The target was a DUF1330 domain-containing protein from Gammaproteobacteria.

Target sequence: MRFEMLVGLNLSNESLYTAYREAMAPLLTAHEGGFGCDFKVSEVLKAPADTGDATSINRVFTIYFASEQQKDAFFNHEAYQAIKAEYFEKSVNSTTIIASYFNTN

Starting nanobody binder, numbered sequentially along the chain: EVQLVESGGGLVQAGGSLRLFCAASGFTVSDYHTAWLRQAPGKRREWVALILKTGKTLYADSVKDRFTISRDNAKNTVSLQMNSLKPEDTAIYFCARGVGYDSALWGQGTQVTVSS

Predicted starting complex, target first:
């Protein structure tokens, strides 16, 4: 059973975001994680009133881990935090966690 | 073909030093971020050090101030200088880079054994 999150981003810089993904990949793999679906969003048709900047989402993806403990270990890891500061924070205006769930397959 | 090959492992006494090398072929090493990870028997691979494309370096707390990652663009290699080695540093050491954003290219690994 895998822990998954459906995430929407408002990207401001695609090449820095790509650099972020490339830098984190070995660490993500070591935490038994990966990406599932990955979509560029052409238009947001509806967003809940309480989601703030959800109307500006332009990237949607799933990210998964073998467990919630592995997810926490990855995102709290000091190497991840440094990669995030170098690339993610300079390329993403907002992050929306649309859903999180356990996937049986 | 795109490859990473580790070398420089061996047996060393505690307090000693080793230098590991990661040779890249099929791509220019300075165009990518390169990481060192290690795997001790019965444990998961753990991150050790990272050098970003920009040259910025990052280290796990357990190796900070003892290990130094560096890149030699002329030889197309990344190296890991390991000083003040401890028995806890015993592991197979791997270098890796990202492949796209959801996988990694790994070397075959080089064994480092630190005896007390």
């Amino acid at each position: 059973m895998r822990f998954e999150m459906l995430v929407g981003l408002n990207l401001s810089n695609e090449s820095l975001y790509t650099a972020y993904r490339e830098a984190m990949a070995p660490l993500l793999t070591a935490h038994e994680g990966g990406f599932g679906c990955d979509f560029k969003v052409s238009e947001v048709l509806k967003a809940p009133a309480d989601t703030g900047d959800a109307t500006s989402i332009n990237r949607v993806f799933t990210i998964y881990f073998a467990s919630e403990q592995q997810k926490d270990a990855f995102f709290n890891h000091e190497a991840y935090q440094a990669i995030k500061a170098e690339y993610f924070e300079k390329s993403v205006n907002s992050t929306t966690i649309i859903a999180s769930y356990f996937n049986t397959n | 073909e795109v490859q990473l090959v580790e070398s420089g492992g061996g047996l060393v006494q505690a307090g000693g030093s080793l230098r590991l090398f990661c040779a890249a072929s099929g791509f220019t090493v300075s165009d990518y971020h390169t990481a060192w990870l290690r795997q001790a028997p019965g444990k998961r691979r753990e991150w050790v050090a990272l050098i970003l494309k920009t040259g910025k370096t990052l280290y796990a707390d357990s190796v900070k101030d003892r290990f130094t990652i560096s890149r030699d663009n002329a030889k197309n290699t990344v190296s890991l200088q390991m000083n003040s080695l401890k028995p806890e540093d015993t592991a197979i050491y791997f270098c890796a880079r990202g492949v796209g954003y959801d996988s990694a290219l790994w070397g075959q690994g080089t064994q480092v054994t630190v005896s007390s």

All structures, and the effect of every sequence change, were inferred from computer predictions rather than measured.

The R97E variant of the binder was predicted to engage the target about as strongly as the starting design, which remained the incumbent. Arginine and glutamate at this CDR3 position both merely grazed target P26, on a helix. With so little contact, the sign of the charge apparently mattered little.

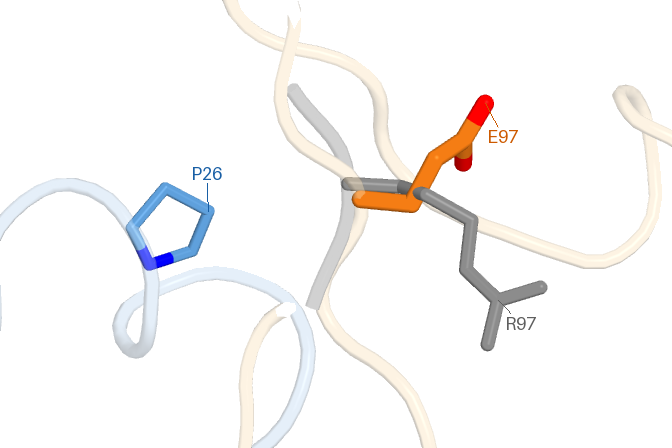
Close-up of R97E and target P26, with the old side chain in gray, the new one in orange and the target residue in blue. Throughout, dashed lines are the polar contacts of just the one model drawn; the discussion ignores those that don't recur across predictions.

Given G100Y, also in CDR3, the binder was expected to bind about as well as the incumbent, and the substitution was not kept. The glycine had only brushed target E22. The tyrosine packed against target T18 and R21 and formed a hydrogen bond with target R59, but binder D102 lost its packing against target F35. The gains and the loss may have offset each other.

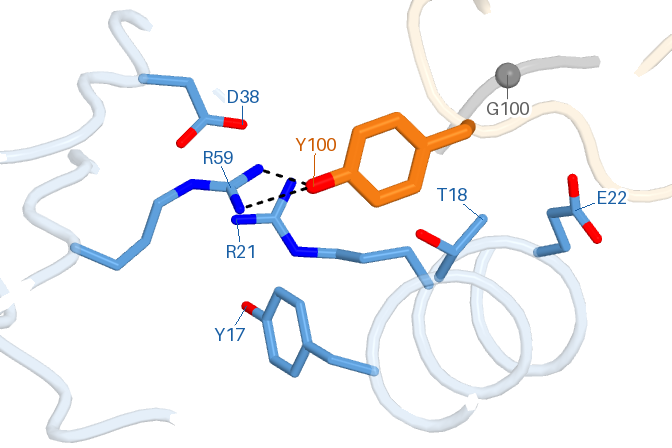
Close-up of G100Y with target Y17, T18, R21, E22, D38 and R59.

In the R97P variant, predicted recognition of the target was poorer, and the incumbent was retained. The arginine had made only marginal contact with target P26, and the proline variant could not be placed reliably on the target. Because glutamate had been tolerated here, the cause probably lay in the backbone: proline restricts its angles and removes an amide hydrogen, which could disturb the base of CDR3.

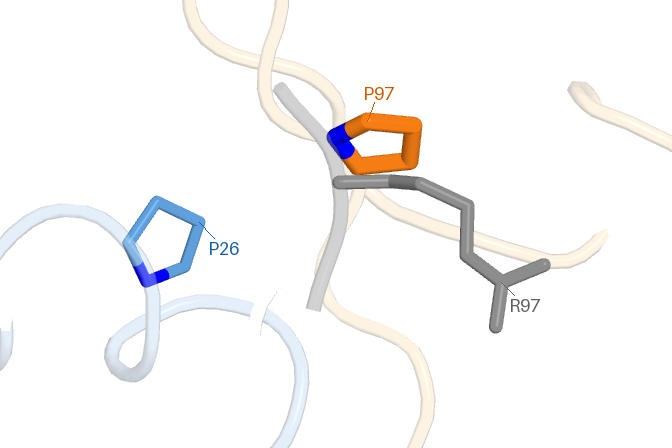
Close-up of R97P with target P26.

Modelling suggested that L52R would render the binder far less potent at binding the target, and it was discarded. This CDR2 leucine had packed against target E86 and Y87, on a second helix. No dependable binding arrangement emerged with arginine. Although it could in principle pair with E86, the site seemed to need a compact nonpolar side chain against the tyrosine ring more than a long, charged one.

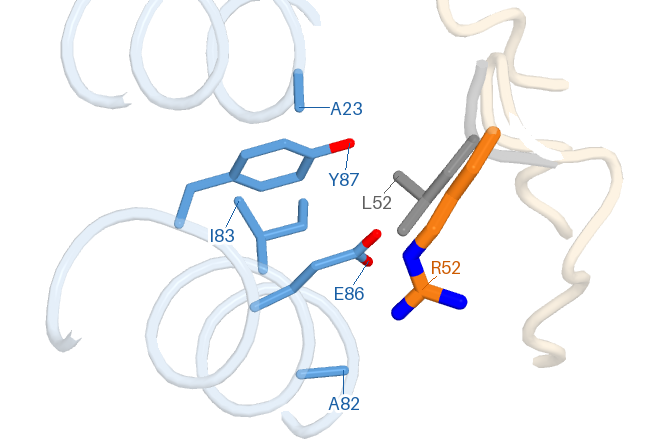
Close-up of L52R with target A23, A82, I83, E86 and Y87.

The Y101K variant was predicted to engage the target less strongly than the incumbent and was set aside. The CDR3 tyrosine had packed against target R21 and D38 and formed a hydrogen bond with D38. With lysine, the binder's position was too uncertain for contacts to be assigned. A positive charge may have been unwelcome near target R21 and R59, despite the neighboring aspartate.

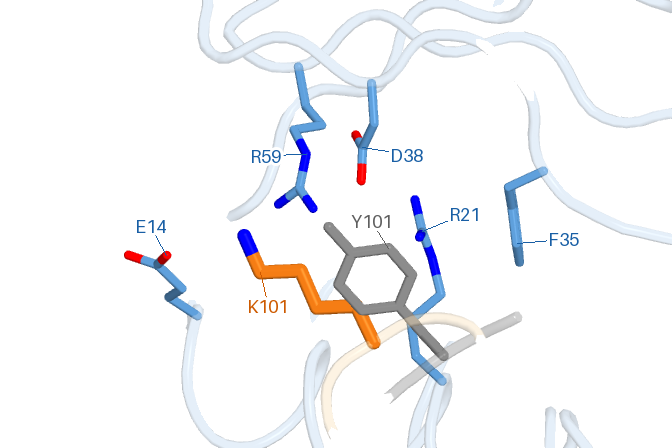
Close-up of Y101K with target E14, R21, F35, D38 and R59.

With G100R, binding was expected to be essentially unchanged, so the incumbent stood. The glycine's faint contact with target E22 gave way to an arginine with no consistent partner on the target, while binder D102 gained a hydrogen bond to the backbone of target F35. The loop apparently accommodated this long side chain without putting it to use.

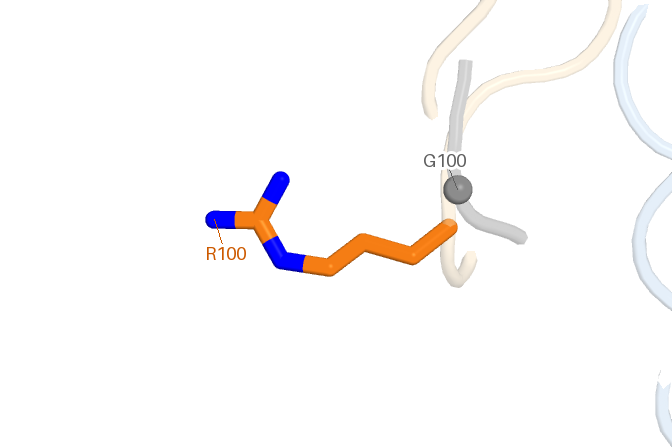
Close-up of G100R, with no target residue near enough to be drawn.

In the A96I variant, modelled recognition was poorer, and the alanine was kept. Its methyl group, at the start of CDR3, had packed against target P26, whereas the isoleucine variant yielded no trustworthy model of the complex. The space against the proline ring may have been too tight for a larger side chain that branches at its beta carbon.

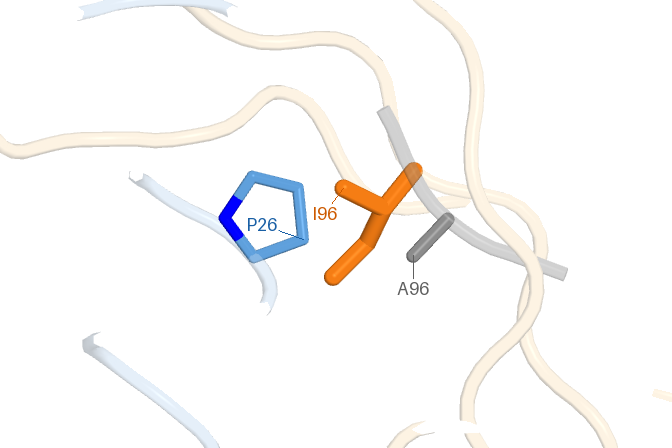
Close-up of A96I with target P26.

Y101I left the binder's predicted potency about equal to the incumbent's and was not adopted. The tyrosine's hydrogen bond to target D38 and its packing against target R21 were lost. The isoleucine still packed against D38, however, and its backbone formed a hydrogen bond with R21. The aromatic ring thus appeared dispensable, which suggested that lysine had fared poorly because of its charge.

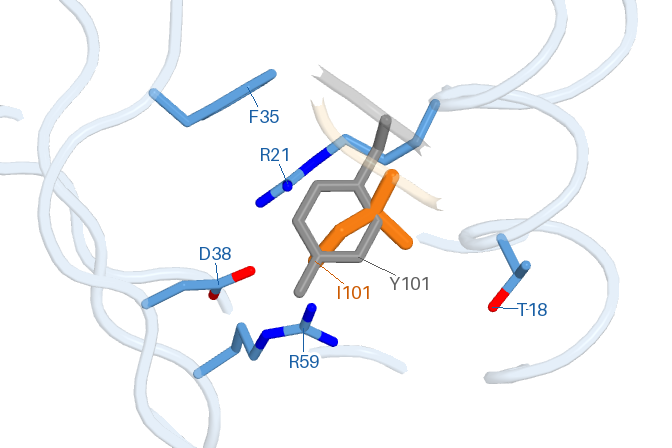
Close-up of Y101I with target T18, R21, F35, D38 and R59.

The G98S variant was predicted to engage the target about as strongly as the incumbent and was not carried forward. This CDR3 glycine had lain in light contact with target E22, A25 and P26, and the serine packed against E22. There seemed to be room for a small side chain, but little to gain from it.

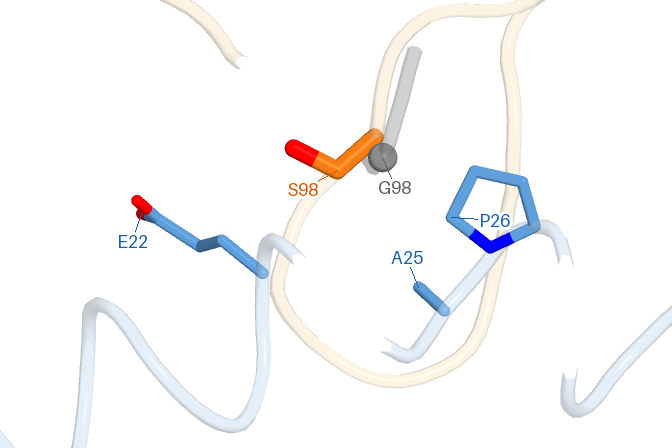
Close-up of G98S with target E22, A25 and P26.

Given L58G, the binder was expected to bind worse, and the incumbent was unchanged. The CDR2 leucine had rested on target A82, on the same helix as E86 and Y87. Without it, the model did not settle on a credible placement. An exposed alanine offers a small nonpolar patch, and glycine presumably left that patch uncovered while also loosening the binder's backbone.

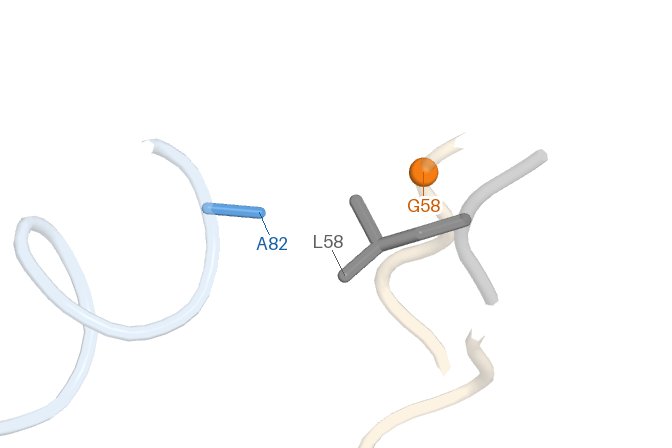
Close-up of L58G with target A82.

In the T54I variant, predicted recognition was intact but no better, so the threonine stayed. It had made only glancing contact with target Y87 from CDR2, whereas the isoleucine packed against target E86. Nonpolar contact with a charged surface residue probably contributed little.

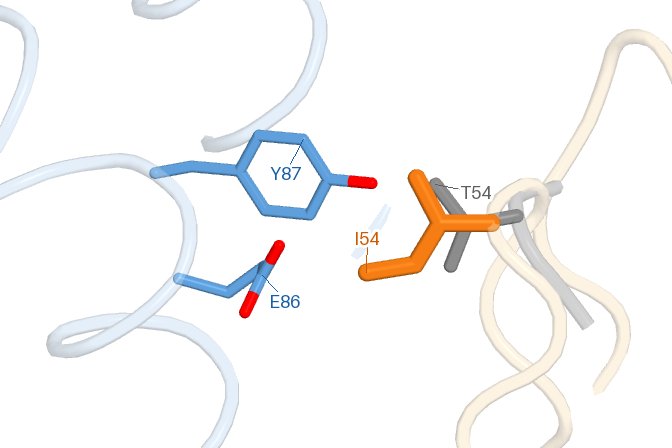
Close-up of T54I with target E86 and Y87.

Y101E was predicted to render the binder far more potent at binding the target, and this variant became the incumbent. Where the tyrosine had contacted target R21 and D38, the glutamate formed salt bridges with target R21 and R59. It also packed against target T18 and R21, with a hydrogen bond to T18 and another from its backbone to R21. Pairing with the two arginines apparently outweighed the like charge of nearby target D38. The series at this position fitted a site dominated by positive charge: lysine was disfavored, uncharged tyrosine and isoleucine were comparable, and glutamate was preferred.

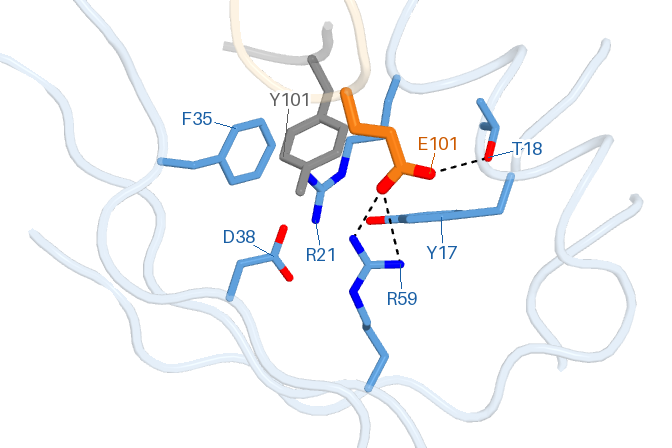
Close-up of Y101E with target Y17, T18, R21, F35, D38 and R59.

The S103F variant was predicted to engage the target less strongly than the new incumbent and was dropped. Both side chains at this CDR3 position only skimmed target A25, so the ring added bulk without useful packing. The neighboring binder D102 lost its contact with target F35 and gained a salt bridge with target R21, but also came close to the like-charged target D38. This rearrangement may have been unfavorable on balance.

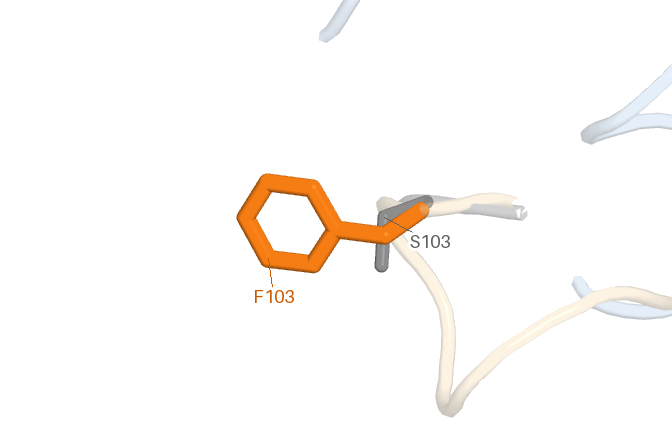
Close-up of S103F, with no target residue near enough to be drawn.

With Y32R in CDR1, the binder was expected to bind better, and the substitution joined Y101E in the incumbent. The tyrosine had made no persistent contact with the target, and the arginine only just reached target E22. Longer-range attraction to that glutamate was a possible cause, but the contacts alone did not explain the gain.

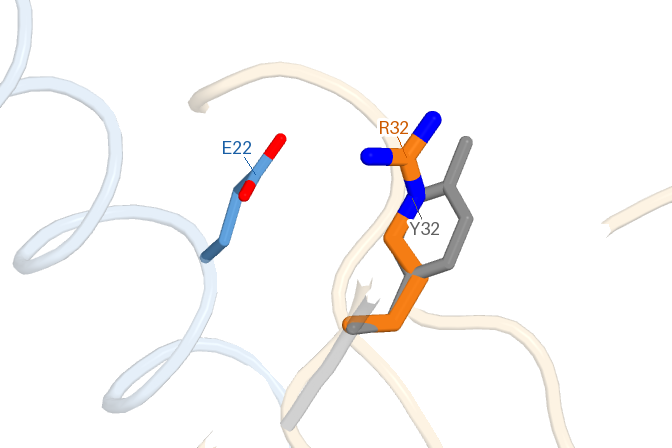
Close-up of Y32R with target E22.

In the G100T variant, predicted recognition was far poorer, and the glycine was retained. Threonine, like glycine, scarcely contacted target E22. Binder R32 gained a salt bridge with E22, but two hydrogen bonds disappeared: one between the backbones of binder G98 and target E22, and one from the backbone of binder E101 to target R21. Tyrosine and arginine had been tolerated here, although before Y101E and Y32R were introduced. The beta branch of threonine may have distorted the loop, or the loop may have come to depend on glycine once E101 was anchored.

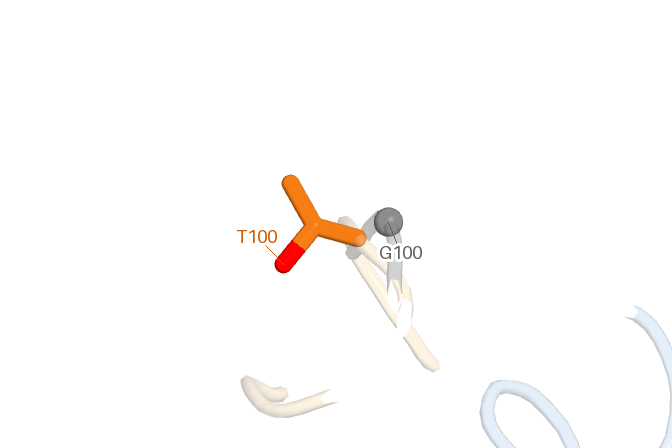
Close-up of G100T, with no target residue near enough to be drawn.

A104L was predicted to make the binder more potent at binding the target and was added to the incumbent. The CDR3 alanine had packed against target A25 and P26, and the leucine kept both contacts while extending along the helix to target T29. Elsewhere, binder A35 and W47 gained packing against P26, and binder R44 against target E32. In exchange, binder W47 lost contact with target E78, binder L52 lost contact with target E86, and the salt bridge between binder K56 and E86 disappeared. The binder seemed to have shifted toward the largely nonpolar surface around P26, where fuller packing plausibly outweighed those losses.

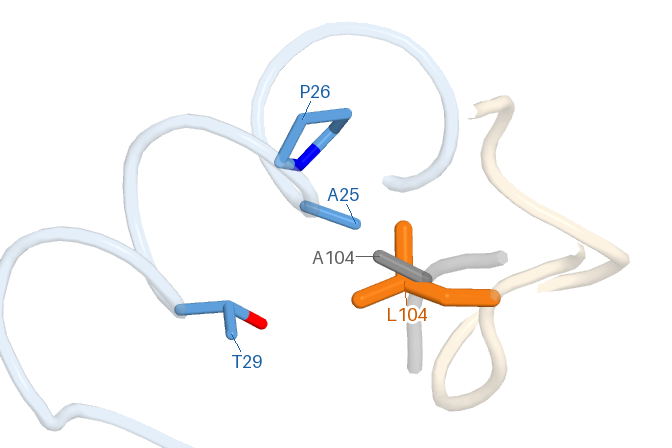
Close-up of A104L with target A25, P26 and T29.

The K53H variant was predicted to engage the target about as strongly as the incumbent and was not kept. The CDR2 lysine had been in slight contact with target A19 and Y87. The histidine packed against Y87 and formed a hydrogen bond with it, and binder R97 gained a salt bridge with target E22. The contacts did not explain why these additions brought no clear benefit.

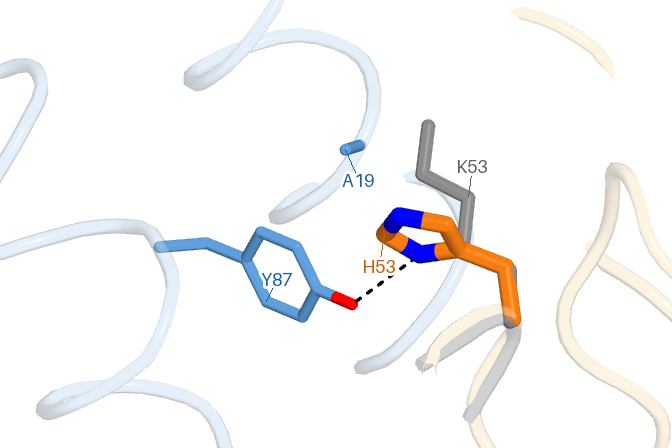
Close-up of K53H with target A19 and Y87.

Given L50W, the binder was expected to bind far worse, and the incumbent stood. The CDR2 leucine had packed against target I83, whereas the tryptophan also reached target A23, M24, P26 and L27. Binder H33 gained a hydrogen bond to target Y87, and binder G98 a backbone hydrogen bond with target E22. However, H33 lost both its hydrogen bond to the backbone of target A19 and its packing against E22, and binder W47 lost contact with P26. The large indole probably crowded the space between the two helices and displaced better-fitting neighbors.

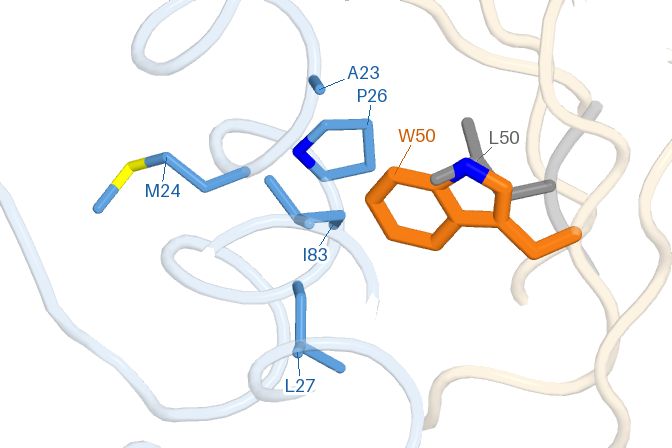
Close-up of L50W with target A23, M24, P26, L27 and I83.

In the V99I variant, modelled recognition was essentially unchanged, and the valine was kept. Both residues at this CDR3 position only grazed target E22, so the extra carbon apparently found nothing to pack against.

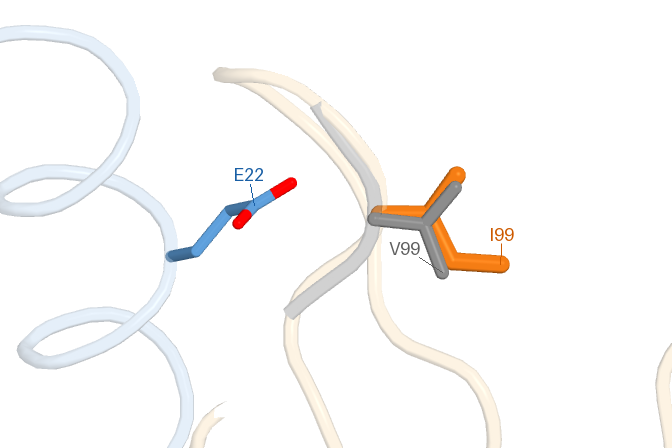
Close-up of V99I with target E22.

The best design overall carried Y32R, Y101E and A104L. It was predicted to bind far better than the starting design, and its interface was modelled with confidence.

Final binder sequence: EVQLVESGGGLVQAGGSLRLFCAASGFTVSDRHTAWLRQAPGKRREWVALILKTGKTLYADSVKDRFTISRDNAKNTVSLQMNSLKPEDTAIYFCARGVGEDSLLWGQGTQVTVSS

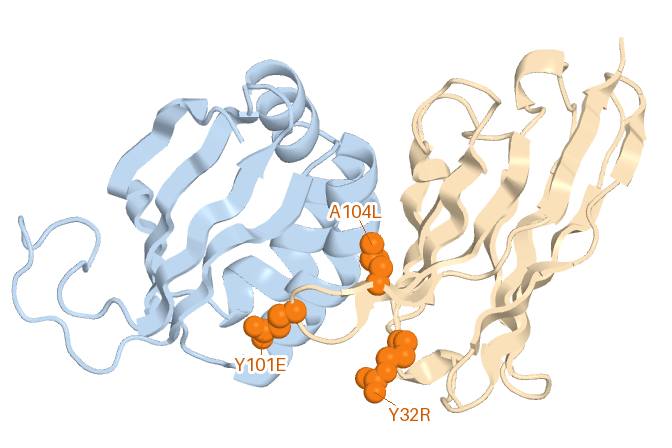
The whole final complex, with the target in pale blue, the binder in pale orange and the side chains that differ from the starting design as orange spheres.

Taken together, the predictions favored a binder that covered two target helices with well-fitted nonpolar side chains and placed an acidic residue beside target R21 and R59. Glutamate at binder position 101 gave the largest gain, and in the final model it retained a salt bridge with R59 and hydrogen bonds to target T18 and R21. Around target A25, P26 and T29, leucine was preferred to alanine at binder position 104, with binder A35, L37 and W47 also packing on P26. On the other helix, the favored side chains were leucines at binder positions 50, 52 and 58, against target I83, Y87 and A82, respectively. Binder H33 spanned both helices, and framework residues R44 and K64 formed salt bridges with target E32 and E78, though none of these three was varied. Arginine was favored over tyrosine at binder position 32, for uncertain reasons.

The predictions disfavored positive charge at binder positions 52 and 101, removal of the side chain at 58, and bulkier residues at 50, 96 and 103. They also argued against constraining CDR3 with proline at 97 or threonine at 100. Extra contacts at positions 53, 54, 98 and 100 brought no clear advantage. What the models rewarded most clearly was matching charge and well-sized packing that left the hydrogen bonds of binder H33 and E101 in place.